Sequence edits to a minibinder against a Streptomyces AraC-type regulator

The target was the transcription regulator HTH AraC-type ligand binding domain-containing protein from Streptomyces.

Target sequence, possibly a single domain: MLLLDTATVPRADRAEAFHHALTHASVPNRIVHEEPGTGIQARMDLWRIGALDLFTSHNTGFKLTRTARHVRQESRPIVAVALQNRGVGRAEIDGKHGLVGPDDVYLFNEMTPREFGWTGKGAAQAILIDFDRLGLPMEILRNTTFRLRRCLIW

Starting minibinder, 79 residues: HKTRKEIARIKPAVLLRIVRRFGKDMPGATKKEAKAMLDFLIAIFKAIKADPAFVENDDSKEVARLLKKYKKEIDARPN

Computed backbone of the complex, before any changes:
Amino acid sequence: MLLLDTATVPRADRAEAFHHALTHASVPNRIVHEEPGTGIQARMDLWRIGALDLFTSHNTGFKLTRTARHVRQESRPIVAVALQNRGVGRAEIDGKHGLVGPDDVYLFNEMTPREFGWTGKGAAQAILIDFDRLGLPMEILRNTTFRLRRCLIW
Amino acid sequence: HKTRKEIARIKPAVLLRIVRRFGKDMPGATKKEAKAMLDFLIAIFKAIKADPAFVENDDSKEVARLLKKYKKEIDARPN
């Protein structure tokens, strides 16, 4: 299902539409665009199949910040398996930085503050699921940030 | 601390649980929706296998079996 196509959104409204679409697909985050005036382009699709969400996005440069306040206000044990399709994602968790290149798979969760984004046009896909529905020990959830270790410096 | 082998096992283990949940939930989806999710699960598994750290194990074998099974089931569904 189409969630957002900025081609049908007035340029002045695109930043807000982008923010609302991302919030609807997952959780609240702070979004900063590389070119907020006239440079925002995005296409987002969301597929919901029971407990599984498939989110896809093709968009211009941005940075997403999930703050400690966001986590406190809406704490959900969501785990994601993500694939970078285009561009290089820049991730930061606990002061550690990492790069996610094209066709890299990484795990993250929405209970840990983080930053993620890219410059220029990029694309990514993710499956999101409530971790409680996976039947795995909570230790696996904590290790999602450890999973990013090979992509992080420090 | 996790060794490199222990870290490499996490991705197939998580993917297996997601693929099993997909198998449970996909009968309630349209063919188009189920195919979109399946195609992505296949892409994730291909990317996991392409990682130099990947070592085949029971979880990755079961992922392969289930993805093949579900592809056949979905392809057979009426539109």
């Amino acid at each position: 299902m189409l969630l957002l196509d900025t081609a049908t959104v007035p340029r002045a409204d695109r930043a807000e539409a982008f923010h609302h679409a991302l919030t609807h697909a997952s959780v609240p985050n702070r979004i900063v665009h590389e070119e907020p005036g006239t440079g925002i382009q995005a296409r987002m699709d969301l597929w919901r199949i029971g407990a599984l969400d498939l989110f896809t996005s093709h968009n211009t440069g941005f940075k997403l910040t999930r703050t400690a306040r966001h986590v406190r206000q809406e704490s959900r044990p969501i785990v994601a398996v993500a694939l970078q399709n285009r561009g290089v994602g820049r991730a930061e968790i606990d002061g550690k930085h990492g790069l996610v290149g094209p066709d890299d798979v990484y795990l993250f969760n929405e209970m840990t503050p983080r930053e993620f984004g890219w410059t220029g046009k990029g694309a990514a896909q993710a499956i999101l699921i409530d971790f409680d529905r996976l039947g795995l020990p909570m230790e696996i959830l904590r290790n999602t940030t450890f999973r990013l270790r090979r992509c992080l410096i420090w | 601390h996790k060794t490199r082998k222990e870290i490499a096992r996490i991705k197939p283990a998580v993917l297996l649980r997601i693929v099993r949940r997909f198998g449970k939930d996909m009968p309630g989806a349209t063919k188009k929706e189920a195919k979109a999710m399946l195609d992505f699960l296949i892409a994730i598994f291909k990317a996991i296998k392409a990682d130099p750290a990947f070592v085949e194990n029971d979880d990755s074998k079961e992922v392969a079996r289930l993805l093949k099974k579900y592809k056949k089931e979905i392809d057979a569904r009426p539109n």

No experimental data underlie the structures or binding outcomes described here; all are computed predictions.

Trial 1. The Ala34Phe/Ala36Ser variant was set against the starting design, and its predicted binding was inferior. Both alanines, in binder helix 2, had made only marginal contact, with target Ile49 and Leu54 respectively. The variant could not be placed reliably on the target. A bulky ring at 34 may have been hard to fit, or a hydroxyl at 36 may have suited the nonpolar surface poorly.

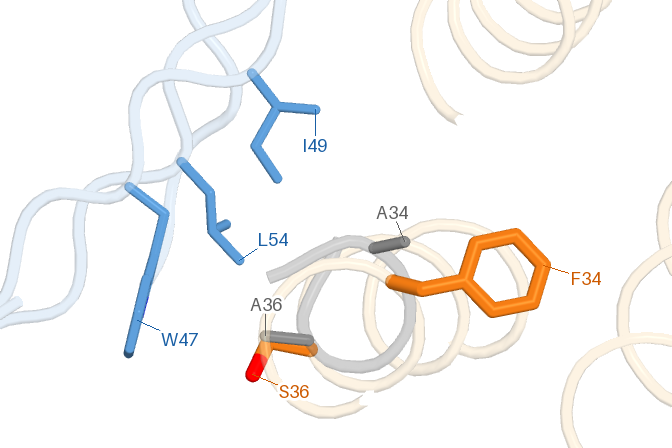
Ala34Phe/Ala36Ser, with old side chains in gray, new ones in orange, and target Trp47, Ile49 and Leu54 in blue. These views use one predicted model apiece and draw its polar contacts as dashes; only those that persist from model to model count as bonds in the text.

Trial 2. Of the starting design and the Glu33Met/Met37Asn variant, the better predicted binder was the starting design. In helix 2, Glu33 had rested against target Trp47 and Ile49, while Met37 had reached among target Ile49, Leu52, Leu54 and Ile127. No dependable binding mode emerged for the variant. Putting a short polar amide into that hydrophobic patch was a plausible cause, although the edits were not separated.

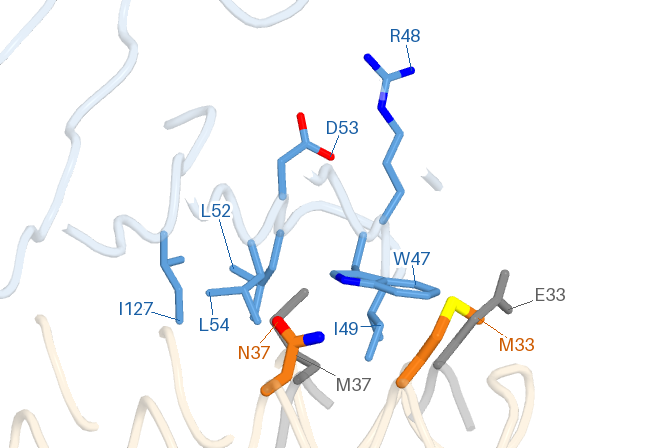
Glu33Met/Met37Asn beside target Trp47, Ile49, Leu52, Leu54 and Ile127.

Trial 3. The edits Ala29Val/Ala36Gly were made, and the predicted outcome for binding was a decline. Binder Ala29, in the loop between helices 1 and 2, had lain against target Ile49, and Ala36 had grazed target Leu54. The variant's position was uncertain. Branched valine might have crowded the loop, and flexible glycine might have destabilized helix 2.

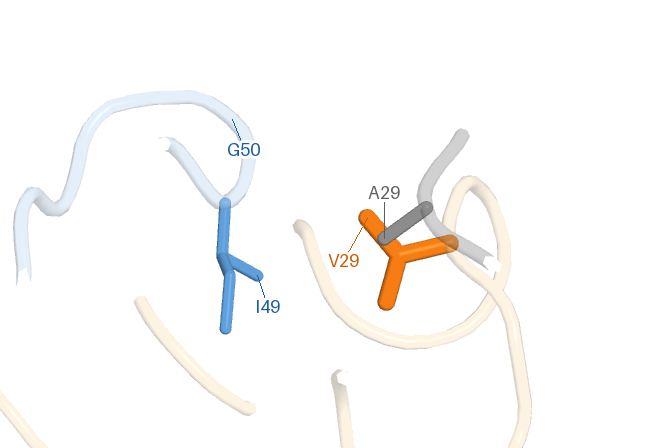
Ala29Val beside target Ile49 and Gly50.

Trial 4. According to the prediction, Arg21Tyr/Ala47Leu made the binder worse at holding the target. Arg21 in helix 1 had contacted target Ala51, Leu52 and Ile129, close to the like charge of target Arg133; Ala47 in helix 2 had met target Val105. Although that charge pairing was removed, the variant had no reliable placement. The rigid ring or the larger leucine may have fitted badly.

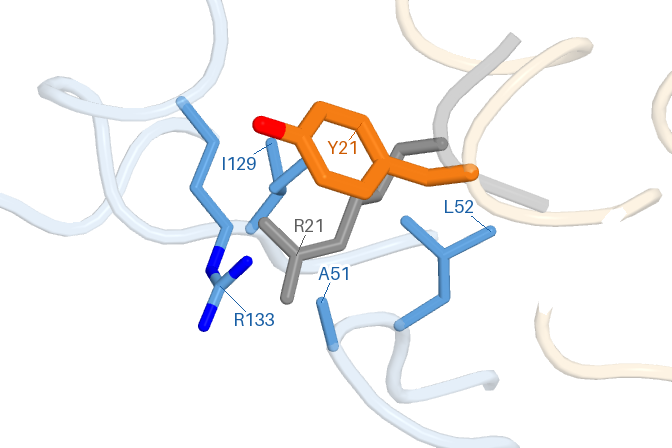
Arg21Tyr beside target Ala51, Leu52, Ile129 and Arg133.

Trial 5. When Glu33Gly was introduced, the computed verdict for binding was a large improvement. The glutamate had leaned on target Trp47 and Ile49, which glycine scarcely reached, and binder Arg21 lost contact with target Ile129. Added packing therefore did not explain the gain. Removing a carboxylate from a nonpolar surface may have spared the cost of shedding its water, or given helix 2 room that the methionine of trial 2 would not. This variant became the current lead.

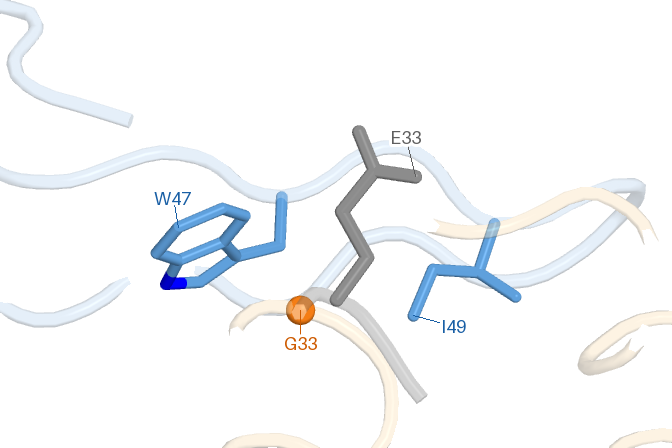
Glu33Gly beside target Trp47 and Ile49.

Trial 6. Ile10Ala/Phe40Val seemed to diminish predicted affinity sharply relative to the current lead. Ile10 in helix 1 had covered target Val81, Val105 and Leu107, whereas alanine held no lasting contact. Phe40 in helix 2 had spanned target Leu54, Leu83, Gln125, Ala126 and Ile127; valine no longer reached Leu83 or Ala126. The binder shifted, and its Met37 exchanged target Ile127 for Asp53. Shrinking two hydrophobic side chains together probably left the target's strands poorly covered.

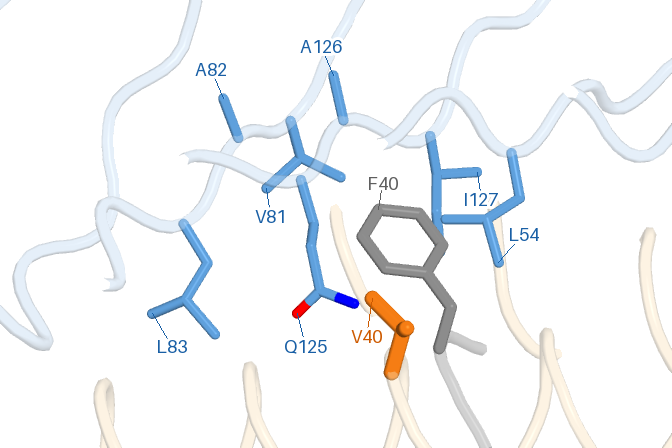
Phe40Val beside target Leu54, Leu83, Gln125, Ala126 and Ile127.

Trial 7. Set against the current lead, the Arg17Ile/Phe22Asp variant was far inferior in modelled binding. In helix 1, Ile17 kept the contact with target Leu136 but lacked arginine's hydrogen bond to the target Gly135 backbone. Phe22 had packed against target Leu52, which aspartate only brushed. Binder Arg21 gained a hydrogen bond to the target Arg133 backbone, while binder Leu41 left target Ile127. The new bond apparently could not offset the lost one and a charge placed beside hydrophobic residues.

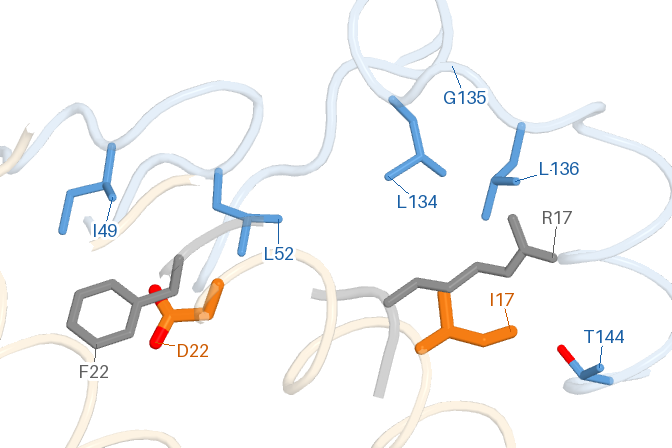
Arg17Ile/Phe22Asp beside target Ile49, Leu52, Leu134, Gly135 and Leu136.

Trial 8. Between the current lead and the Thr3Glu/Lys32Leu variant, the current lead was expected to bind better. Binder position 3, in the N-terminal loop, had no persistent target contact with either side chain. Leu32 in helix 2 lay against target Trp47 as lysine had, and binder Glu6 gained a contact with target Arg147. These contacts did not explain the decline.

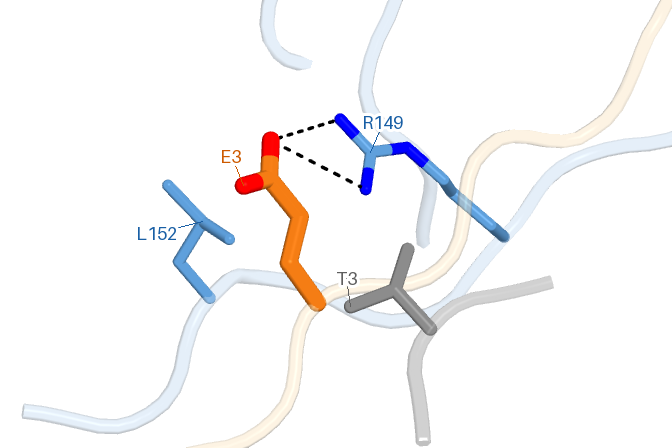
Thr3Glu with target Arg149 and Leu152, the old binder superimposed on the new pose.

Trial 9. The binder received Asp25Leu/Ile44Leu, and the result was a steep decline in predicted binding. Asp25 in helix 1 had touched target Ile49 and Gly50 and hydrogen-bonded to the target Ala51 backbone. Leucine kept the packing and added target Leu52, but could not form the bond. Leu44 in helix 2 retained target Val81 and Val105, while binder Leu41 lost target Ile127. The backbone bond may have been worth more than extra nonpolar contact, though the altered shape at 44 could also have contributed.

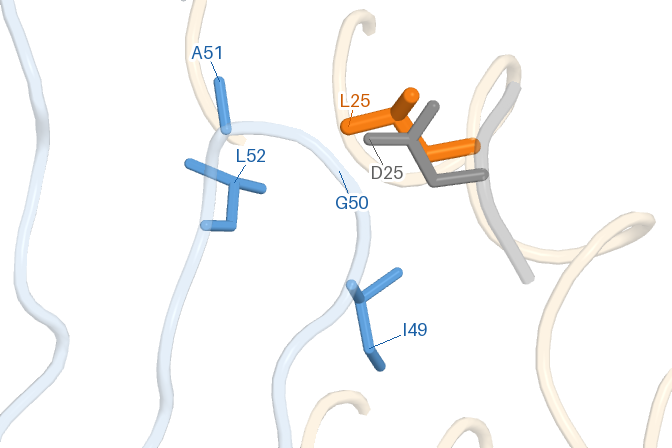
Asp25Leu beside target Ile49, Gly50, Ala51 and Leu52.

Trial 10. Lys11Tyr/Arg21Gln was predicted to make the binder better at holding the target. In the current lead, Lys11 of helix 1 had no stable partner. Tyrosine lay against target Val105, Tyr106, Leu107 and Leu148 and hydrogen-bonded to the backbones of target Leu107 and Phe146. Gln21 kept target Ala51 and Leu52, regained Ile129, and removed the positive charge near target Arg133. The binder also shifted. Both the aromatic anchor and reduced repulsion may have helped, and the pair was carried forward with Glu33Gly.

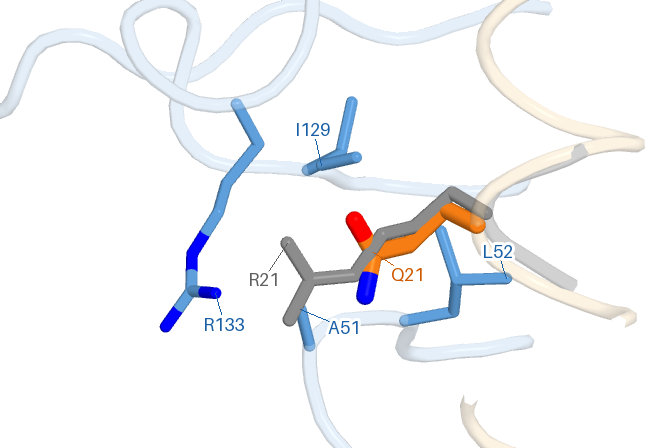
Arg21Gln beside target Ala51, Leu52, Ile129 and Arg133.

Trial 11. With Val14Arg/Met37Ile introduced, the computed verdict was severely impaired binding. Val14 in helix 1 had lightly touched target Val81, Leu107 and Leu136; arginine pressed against Leu107, bringing charge to a hydrophobic area. Ile37 fell short of target Ile127, which methionine had reached. Although binder Ile18 gained target Ile129, Tyr11 lost target Val105, Tyr106 and its bond to Leu107. The long arginine may have disturbed this tyrosine, one helical turn away.

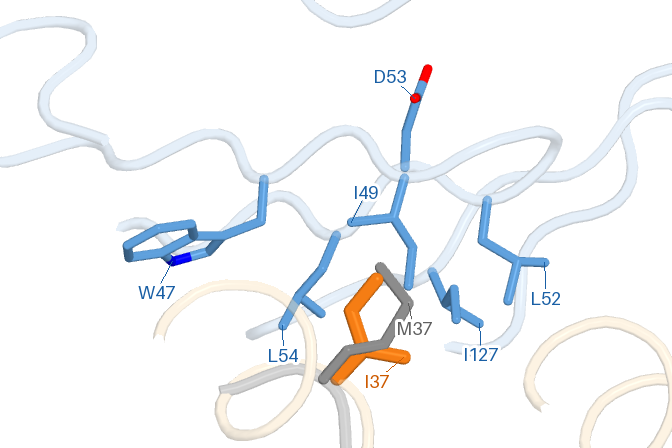
Met37Ile beside target Ile49, Leu52, Leu54 and Ile127.

Trial 12. Met37Leu appeared to leave predicted affinity about the same. Leucine preserved the contacts with target Ile49, Leu52, Leu54 and Ile127 and added Trp47. Elsewhere, binder Ile18 lost target Val81, and binder Leu41 lost target Ile127. The site thus seemed to accept another hydrophobic side chain that spanned the same patch. The current lead kept its methionine.

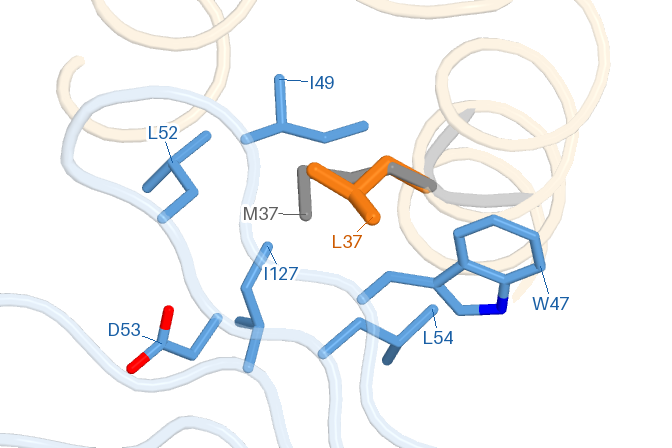
Met37Leu beside target Trp47, Ile49, Leu52, Leu54 and Ile127.

Trial 13. The Phe40Met/Leu41Ala variant was compared with the current lead, and its modelled binding was superior. Met40 retained all of phenylalanine's partners, including target Leu83 and Ala126, which valine had missed. Ala41 hardly reached target Ile127. Binder Tyr11, Val14 and Met37 gained target Arg147, Leu134 and Asp53 respectively, while Ile18 lost target Val81. A flexible side chain with a smaller neighbour may have let both helices settle more favorably. Both edits entered the current lead.

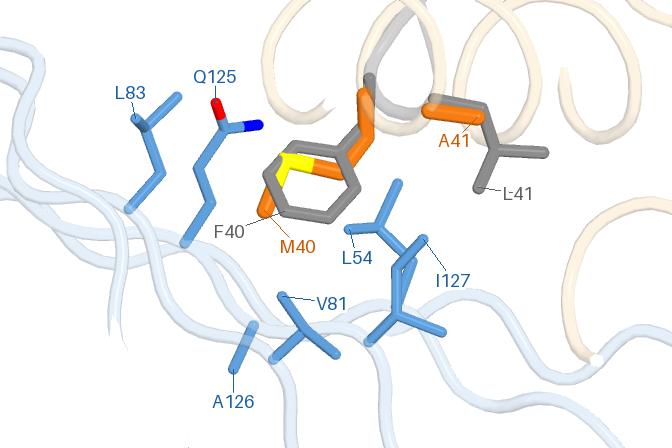
Phe40Met/Leu41Ala beside target Leu54, Leu83, Gln125, Ala126 and Ile127.

Trial 14. Of the current lead and the Arg17Lys/Met26Ile variant, the better predicted binder was by far the current lead. Lys17 still lay along target Leu134 and Leu136 but lacked arginine's hydrogen bonds to the Leu134 and Gly135 backbones. Ile26, late in helix 1, gave up methionine's faint contact with target Ile49. Binder Tyr11, Val14 and Ala29 lost target Arg147, Leu134 and Ile49 respectively, though Ile18 regained target Val81. Together with trial 7, this suggested that arginine's guanidinium group mattered beyond charge or bulk, but neither trial isolated it.

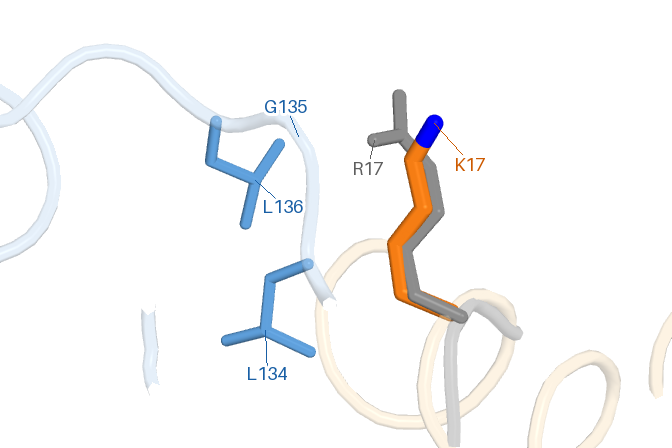
Arg17Lys beside target Leu134, Gly135 and Leu136.

Trial 15. The edits Gln21Lys/Ala41Ser were made, and predicted binding declined greatly. Binder Gln21 had sat against target Ala51, Leu52 and Ile129, with Ala41 just within reach of target Ile127. The variant yielded no trustworthy complex. Lysine may have restored repulsion from target Arg133, and serine may have been too polar for its surroundings or less favorable to the helix.

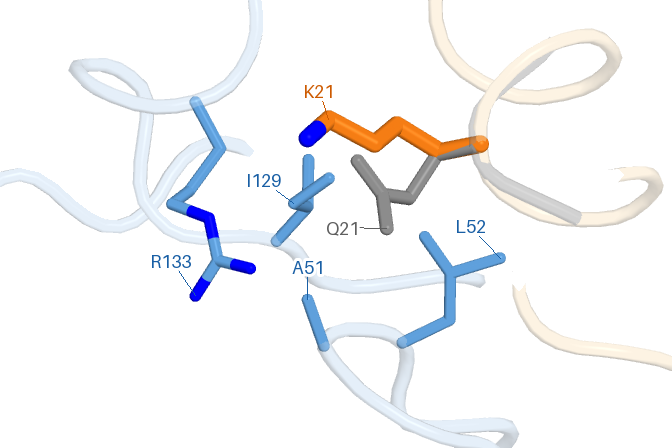
Gln21Lys beside target Ala51, Leu52, Ile129 and Arg133.

Trial 16. According to the prediction, Ile18Lys/Ala43Leu made the binder much worse at holding the target. Ile18 in helix 1 had nestled against target Leu52 and Ile127, and Ala43 in helix 2 had skimmed target Leu83. How the variant sat on the target remained unresolved. Burying a charge among hydrophobic residues was a likely penalty, although crowding by Leu43 could not be excluded.

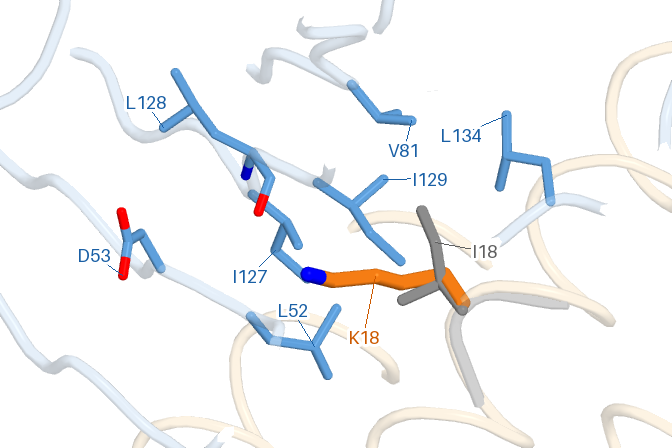
Ile18Lys with target Leu52, Val81, Ile127 and Ile129, the variant superimposed on the earlier design's pose.

The best design overall came from trial 13 and carried Lys11Tyr/Arg21Gln/Glu33Gly/Phe40Met/Leu41Ala. It was predicted to bind far better than the starting design, and its interface was modelled with confidence.

Final sequence: HKTRKEIARIYPAVLLRIVRQFGKDMPGATKKGAKAMLDMAIAIFKAIKADPAFVENDDSKEVARLLKKYKKEIDARPN

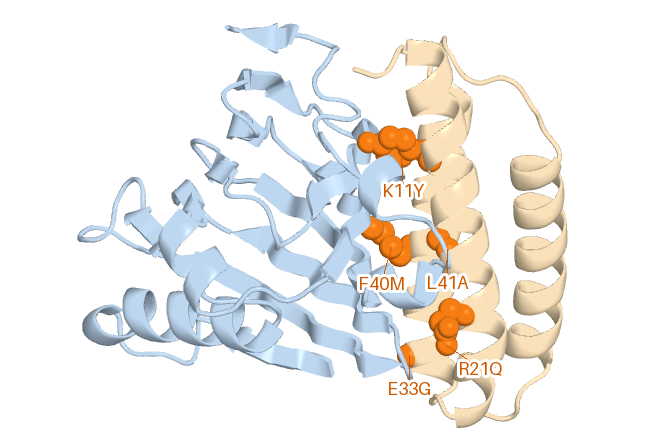
The final complex, with the target in pale blue, the binder in pale orange, and side chains that differ from the start as orange spheres.

Overall, the predictions favored a binder that covered the target's hydrophobic strands with nonpolar side chains of sufficient reach. These were methionine or leucine at 37, spanning target Ile49 to Ile127, and methionine at 40, extending to target Leu83 and paired with alanine at 41. Binder Ile18 and Phe22 covered target Leu52, and Ile44 covered target Val81 and Val105. Glycine in place of glutamate at 33 was the only gain traced to a single edit.

Around this core, the favored side chains hydrogen-bonded to the target backbone: binder Tyr11 to Leu107, Arg17 to Leu134 and Gly135, and Asp25 to Ala51. Neutral glutamine at 21 appeared to suit the vicinity of target Arg133. The predictions disfavored variants with charge at binder positions 14, 18 or 22, lysine at 21, asparagine or isoleucine at 37, shortened side chains at 10 and 40, or replacements for Arg17 or Asp25. Because those edits came in pairs, their individual effects remained inferences.